Scientist: The target is D-aminoacyl-tRNA deacylase from ticks, an enzyme that removes D-amino acids from tRNA. The site is a largely helical, highly charged surface, and the binder is an 83-residue minibinder.

Target sequence: MRAVIQRVRSAAVHVDGRLISSIGRGLCVLIGIHRDDTEDDIDYIVRKILNLKLFDDDAGKRWKLSVRELQFEVLCVSQFTLYGTLKGNKPDFHLAMEGDRSKQFYERFLHKIRTEHKEDFVKNGEFGALMQVDIQNDGPVTLEIESSAFRKAVPLPQERGEPDGGAADNSVP

Starting binder: GPEKSYKKLKKMVKKALKMDDKEFLKAYPKAEKAFYKTLDEIDEAADEADEDDYELLEALEELEGETYYAFREARRRYMRLQQ

Computed backbone of the complex, before any changes:
């Protein structure tokens, strides 16, 4: 699961000239869903979106407060093209989760982030529509994150016995 | 600290995955609580760390990844049983 996170003064989504949703200060988040994503990926991405220290504190010190701590808004937009790979000069999207499955997965993501933040503070685009997304980036500040980062350390199958500490800690001092 | 909570989580998950489905569903809420406790302690340790303590911050990031990895099979089993 991938997210492109932009800090915004405002953001909005239109479809066919009609306003779908808008936010003031907060985060505009483009969400890409991998074909192999699970609820673990949702939990990781939601937790990162809400807890990253992307805002100034009261003293004007940077990188001190999260969108959750400030009770700012989040606009989520489904963006399967974040799993684009290149076939020469043409994009290929075989890694992206397909069709109705991705829509249902995205709805679970929205439910999770609304539960962890606040229903009224989380806005959505229109899934599968051709959207015009207005993004007034504030900074600019743009981050790319991926949930696959937590999948790097896979234990060998024959070592699945007890999690014995042995001599030293397994991975963190 | 987060290392102790992580080790406790690993033991709880290992024990829970050996249970039958009925006993697993009873054990899962406690394992889930331990998972979120471990993540919260990692975040607290990162917030308290000096910003230039790259070794500690890298170790905490690795522990975060290990924490998700340790819990993944318990969550997958729970989700299947909820269908």

How do they meet?

Colleague: The structures and binding changes are all computed predictions, with nothing measured. On binder helix 2, Tyr36 hydrogen-bonds to target Asp43 and Lys112. The binder's Leu39, Asp40 and Asp43 surround target Arg47, and its Asp47 pairs with target Lys53.

On helix 3, Glu64 pairs with target Lys48, Tyr68 lies against target Asp43, Tyr44 and Phe150, and Arg75 forms salt bridges with target Asp40 and Asp43. Note that each chain has its own Asp40 and Asp43.

Scientist: What does the binder mutant Glu3Gln + Ala59Leu do?

Colleague: Predicted binding is essentially unchanged, so the starting design stays. Neither original residue has a steady partner. Gln3, on helix 1, only grazes target Asn170 and Val172, while Leu59, on helix 3, finds no lasting hydrophobic contact.

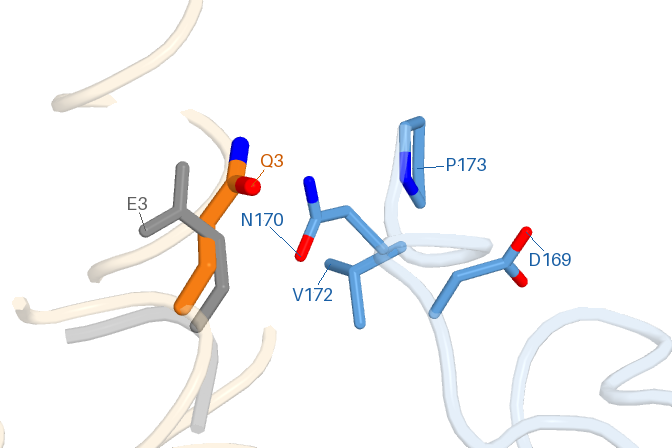
Glu3Gln near target Asn170 and Val172, with the old side chain gray, the new one orange and target residues blue. Only one of the repeated predictions is pictured each time, with dashes for its possible hydrogen bonds; the text counts only contacts that most of the models share.

Scientist: And Glu62Gln + Tyr68Lys, both on helix 3?

Colleague: Predicted binding is far weaker, and the binder cannot be placed reliably. Glu62 has no steady contact, whereas Tyr68 supplies aromatic packing and a hydrogen bond to target Asp43. Lysine may replace those poorly, though the two swaps aren't separated.

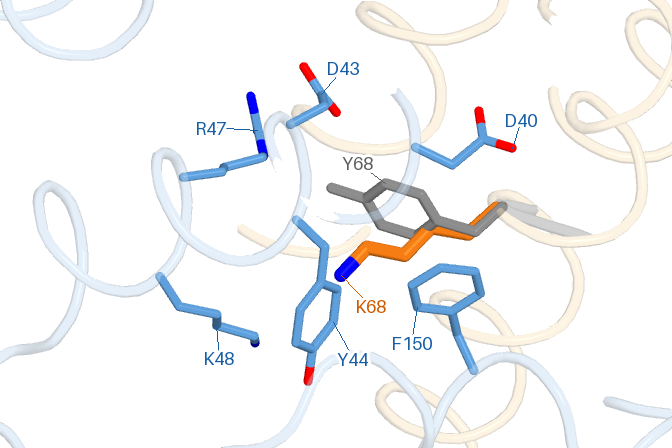
Tyr68Lys laid onto the earlier design's pose, near target Asp43, Tyr44 and Phe150.

Scientist: How about Asp40Gln + Arg75Asn?

Colleague: It comes out far behind in the prediction, with no dependable pose. Neutral amides replace both the acid that pairs with target Arg47 and the base that pairs with target Asp40 and Asp43. Losing salt bridges is the likely cost, but either swap could dominate.

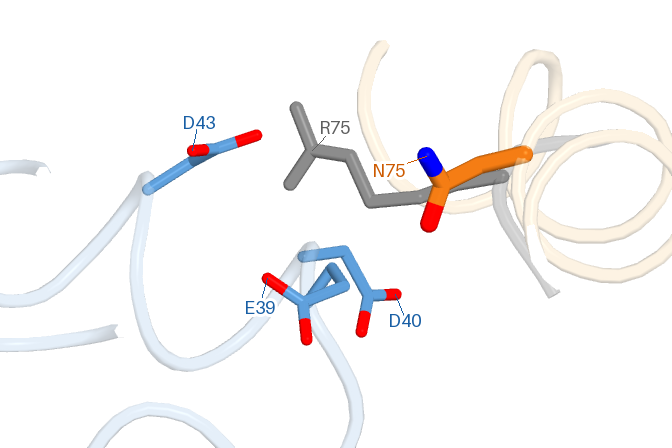
Arg75Asn beside target Glu39, Asp40 and Asp43.

Scientist: What happens with Glu62Phe + Tyr69Met?

Colleague: Predicted binding is stronger, making this the best design so far. Phe62 gives an idle helix 3 position contacts with target Ala153 and Pro155. Where Tyr69 rests on target Ala153 and Val154, flexible Met69 reaches target Phe150 and Arg151. The pose shifts, and binder Arg72 pairs with target Asp40 while nearing the like-charged target Arg151. Better nonpolar packing may explain the gain, and both swaps carry forward.

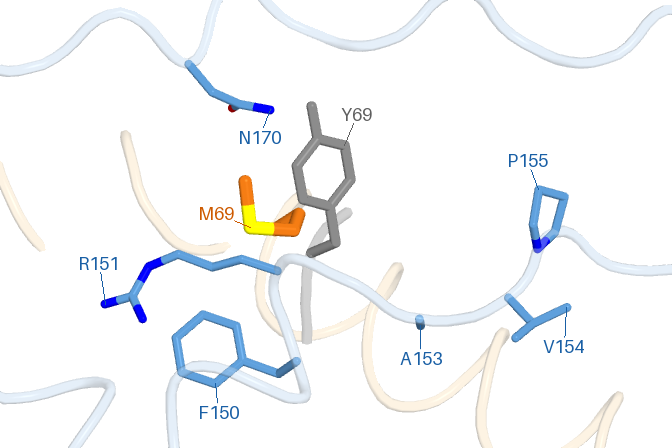
Tyr69Met among target Phe150, Arg151, Ala153 and Val154.

Scientist: From that design, what does Tyr68Leu + Arg75Asn give?

Colleague: The predicted effect is strongly negative, and no trustworthy arrangement emerges. Leucine lacks the ring that meets target Tyr44 and Phe150, and asparagine lacks the charge and reach to bridge the target's aspartates. Both mutants containing Arg75Asn fare badly, which casts suspicion on it without isolating it.

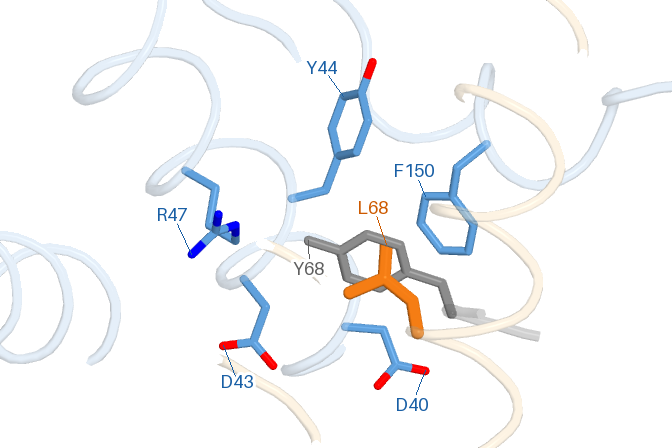
Tyr68Leu near target Asp43, Tyr44 and Phe150.

Scientist: And Tyr36Phe + Asp40Glu on helix 2?

Colleague: Predicted binding is greatly reduced. Phe36 still leans on target Asp43, but without a hydroxyl it loses the hydrogen bonds to that residue and target Lys112. Binder Glu40 keeps its charge yet no longer pairs with target Arg47, and in the shifted pose binder Tyr68 stops packing against target Asp43. These polar contacts seem to need precise geometry, which even conservative swaps can upset.

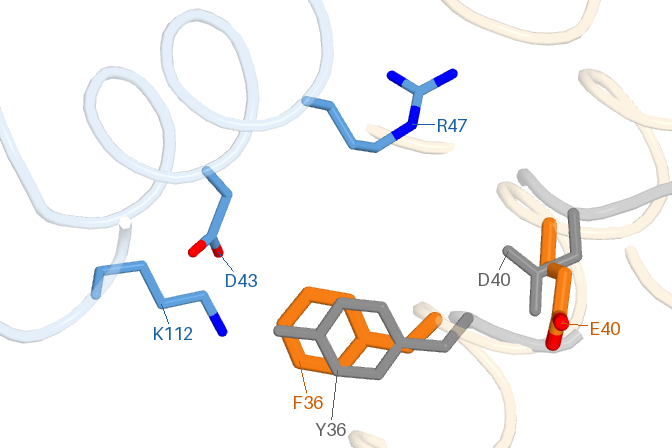
Tyr36Phe + Asp40Glu with target Asp43, Arg47 and Lys112.

Scientist: What about Arg72Met + Arg76Lys on helix 3?

Colleague: The predicted effect is neutral, so neither is kept. Met72 gives up the salt bridge to target Asp40 and only brushes it and target Phe150. It also removes a positive charge near target Arg151, so the two effects may cancel. Position 76 has no steady partner either way.

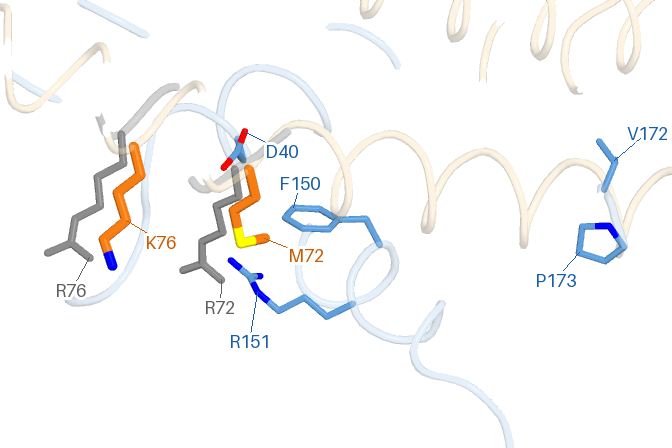
Arg72Met + Arg76Lys with target Asp40, Phe150 and Arg151.

Scientist: How does Glu58Asp + Arg76His fare?

Colleague: It comes out level in the prediction and isn't carried forward. The pose moves, but neither helix 3 position engages the target steadily before or after.

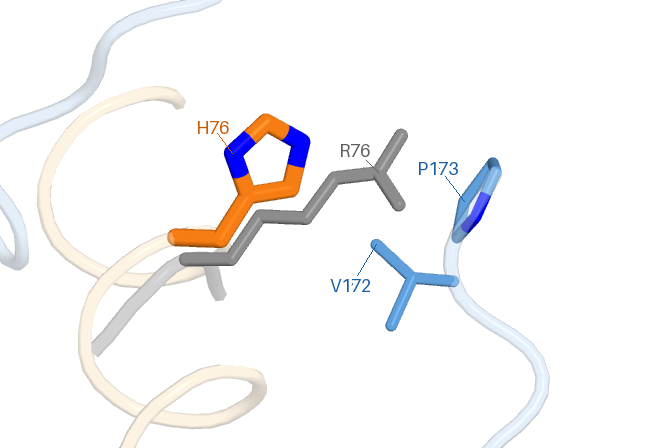
Arg76His with target Val172 and Pro173.

Scientist: And Phe35Met + Glu51Gln?

Colleague: Predicted binding is about the same, so the best design so far stands. On helix 2, methionine skims target Asp43 just as phenylalanine does. In a binder loop, Gln51 loses a faint contact with target Lys64 that apparently contributes little.

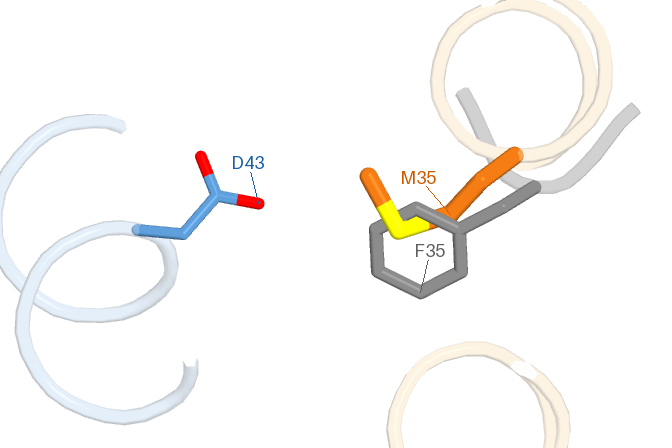
Phe35Met beside target Asp43.

Scientist: What does Leu39Val + Phe62Ile do?

Colleague: It leaves predicted binding roughly unchanged and is set aside. The smaller Val39 still rests against target Arg47. Ile62 loses the ring's contacts with target Ala153 and Pro155, which suggests that Phe62's packing is dispensable.

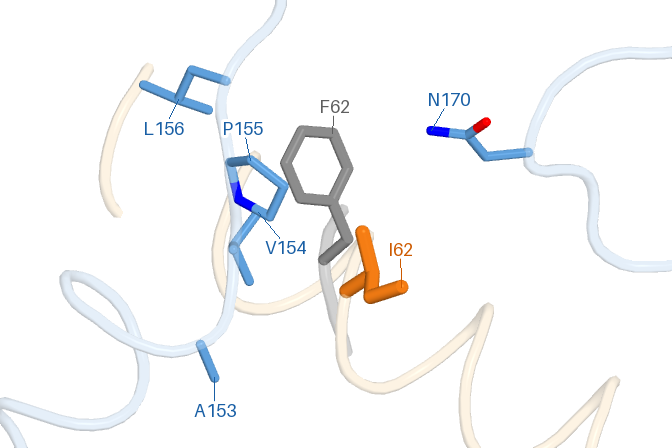
Phe62Ile near target Ala153 and Pro155.

Scientist: How about Glu61Arg + Arg76Phe?

Colleague: That mutant is predicted to destabilize the complex. Neither helix 3 position holds a steady contact in either form. The pose shifts and binder Phe62 leaves target Ala153, but a similar loss is tolerated with Ile62, so the contacts don't explain this result.

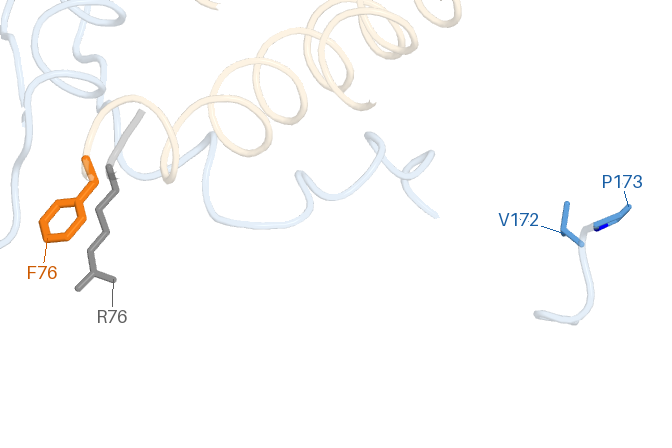
Arg76Phe with target Val172 and Pro173.

Scientist: What comes of Glu3Lys + Ala45Leu + Glu66Arg?

Colleague: Predicted binding is improved, and all three swaps join the best design so far. None of the replaced residues has a steady contact in the preceding design. Now Lys3 lies against target Ala168, and its backbone hydrogen-bonds to that of target Pro173. Leu45, on helix 2, packs against the same proline, while Arg66, on helix 3, just grazes target Ala153. With the shifted pose, binder Leu60 meets target Val172. The gain plausibly comes from holding the target's C-terminal end, though no single swap can take the credit.

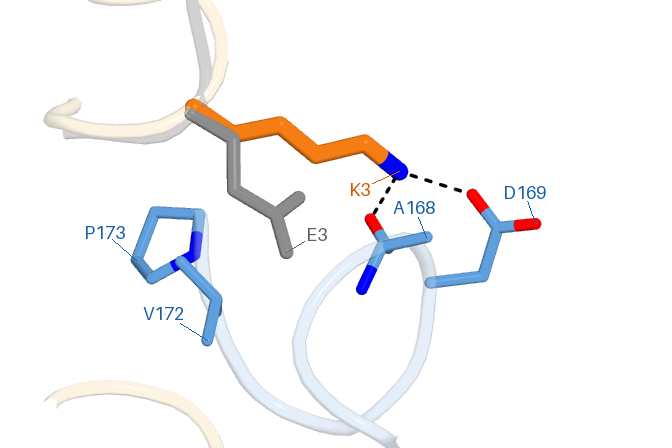
Glu3Lys near target Ala168 and Pro173, with the old binder laid onto the new pose.

Scientist: And Leu39Phe + Glu64Tyr on that background?

Colleague: Predicted binding is much weaker. Phe39 keeps leucine's contacts with target Arg47. Tyr64 lies against target Tyr44, Arg47 and Lys48 and hydrogen-bonds to that arginine, but forfeits the salt bridge to the lysine, which binder Glu61 takes up. Binder Arg72 also loses target Asp40, a bridge that seems expendable with Met72. Two bulky rings may suit this charged patch poorly, but the contacts give no clear cause.

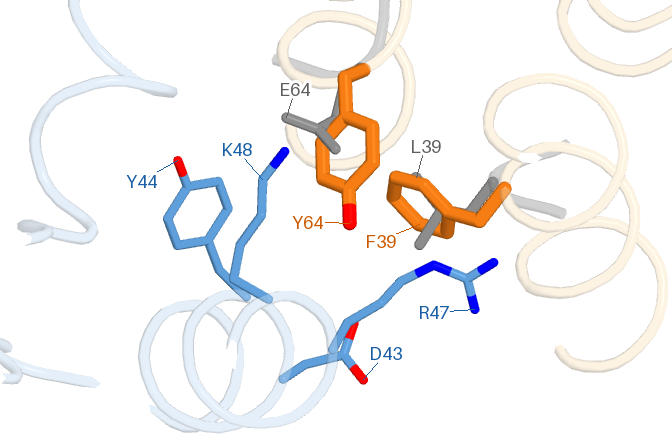
Leu39Phe + Glu64Tyr around target Tyr44, Arg47 and Lys48.

Scientist: What about Leu56Glu + Gly65Phe on helix 3?

Colleague: It falls far behind in the prediction. Glu56 loses leucine's light touch on target Ser171 and Val172. Phe65 packs against target Phe150 and Leu156, where glycine only skims the surface. The pose shifts, and binder Lys3, Leu45 and Leu60 lose their contacts with target Pro173 and Val172. The ring may wedge the chains apart, or the new charge may sit badly beside a nonpolar patch.

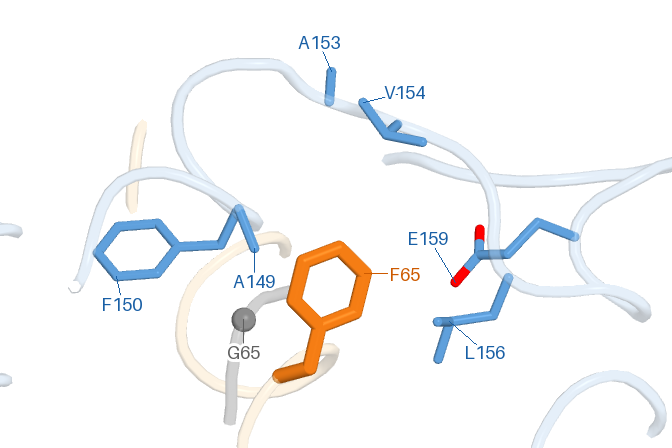
Gly65Phe near target Phe150, Ala153 and Leu156.

Scientist: How does Phe62Ser + Tyr68Arg fare?

Colleague: It comes out ahead in the prediction and becomes the best design so far. Ser62 trades ring packing for a hydrogen bond to the backbone of target Ala153. Arg68 replaces tyrosine's hydrogen bond to target Asp43 with a salt bridge and still lies against target Tyr44 and Phe150, despite the nearby positive charge of target Arg47. Binder Glu55, Leu56 and Arg66 also gain packing on target Ala168, Val172 and Val154, respectively.

Arginine's flat guanidinium group may stand in for a ring better than lysine or leucine can. Each comes with a different companion swap, however, so that remains an inference.

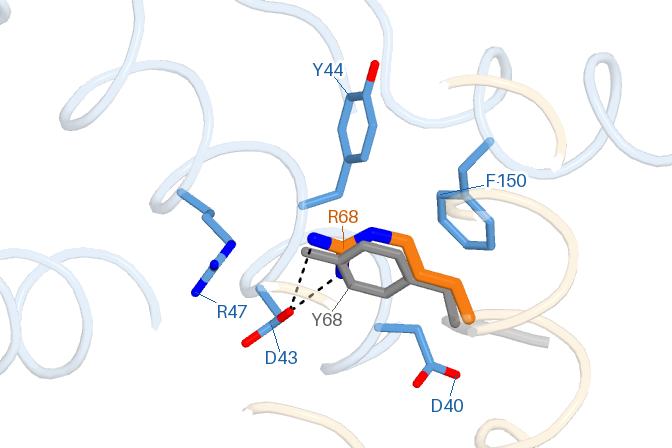
Tyr68Arg among target Asp43, Tyr44, Arg47 and Phe150.

Scientist: And Ala59Glu + Arg66Met?

Colleague: Predicted binding is effectively unchanged, and neither swap is kept. Glu59 loses alanine's contact with target Ala168. Met66 settles against target Pro155, giving up arginine's packing on target Val154 and salt bridge to target Asp169. Binder Leu45 and Glu55 lose their packing too, so these outer contacts appear individually modest or replaceable.

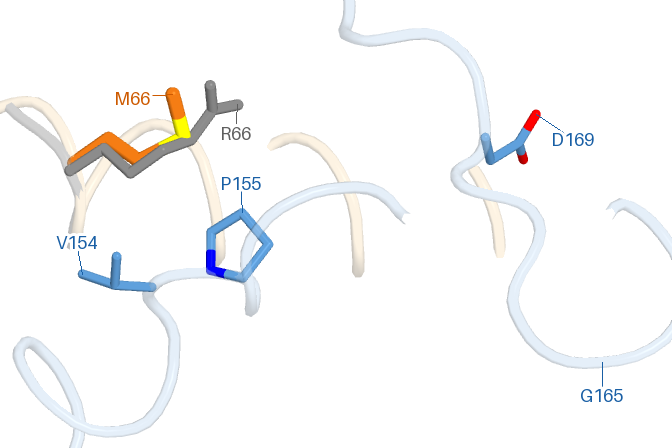
Arg66Met near target Val154, Pro155 and Asp169.

Scientist: Which design is best overall?

Colleague: The one carrying Glu3Lys + Ala45Leu + Glu62Ser + Glu66Arg + Tyr68Arg + Tyr69Met. Its predicted binding is far stronger than the starting design's, and its interface is modelled with confidence.

Its sequence: GPKKSYKKLKKMVKKALKMDDKEFLKAYPKAEKAFYKTLDEIDELADEADEDDYELLEALESLEGRTRMAFREARRRYMRLQQ

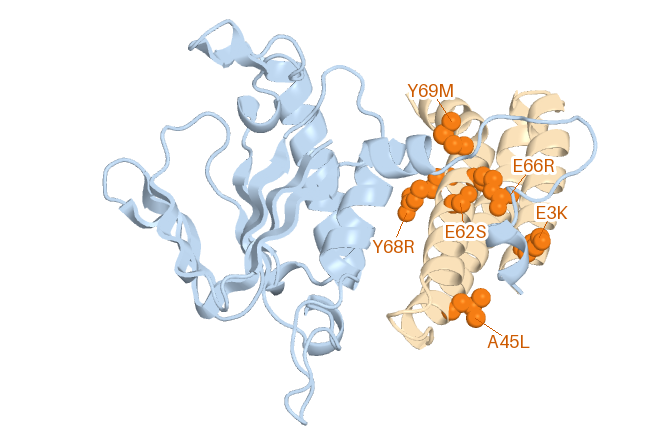
The whole final complex, with the target pale blue, the binder pale orange and side chains that differ from the start as orange spheres.

Scientist: So what does this target want from a binder?

Colleague: The predictions favor matched charges along the target helix running through Asp43 and Arg47. That means binder Asp40, Asp43, Asp47 and Glu64 facing target Arg47, Lys48 and nearby Lys53, binder Arg75 facing the target's aspartates, and a hydroxyl-bearing Tyr36. Binder position 68 seems to need a flat group that can both pack and donate a hydrogen bond, as arginine or tyrosine does.

Around that core, they favor binder Met69 against target Phe150, and binder Lys3 and leucines 45, 56 and 60 along the target's C-terminal end. Binder positions 62, 66 and 72 are more forgiving.

The predictions disfavor combinations that neutralize the core salt bridges, disturb the polar groups at binder 36 and 40, put rings at 39 and 64, or pair a charge at 56 with bulk at 65. New packing appears to help only when the existing interface can stay in place.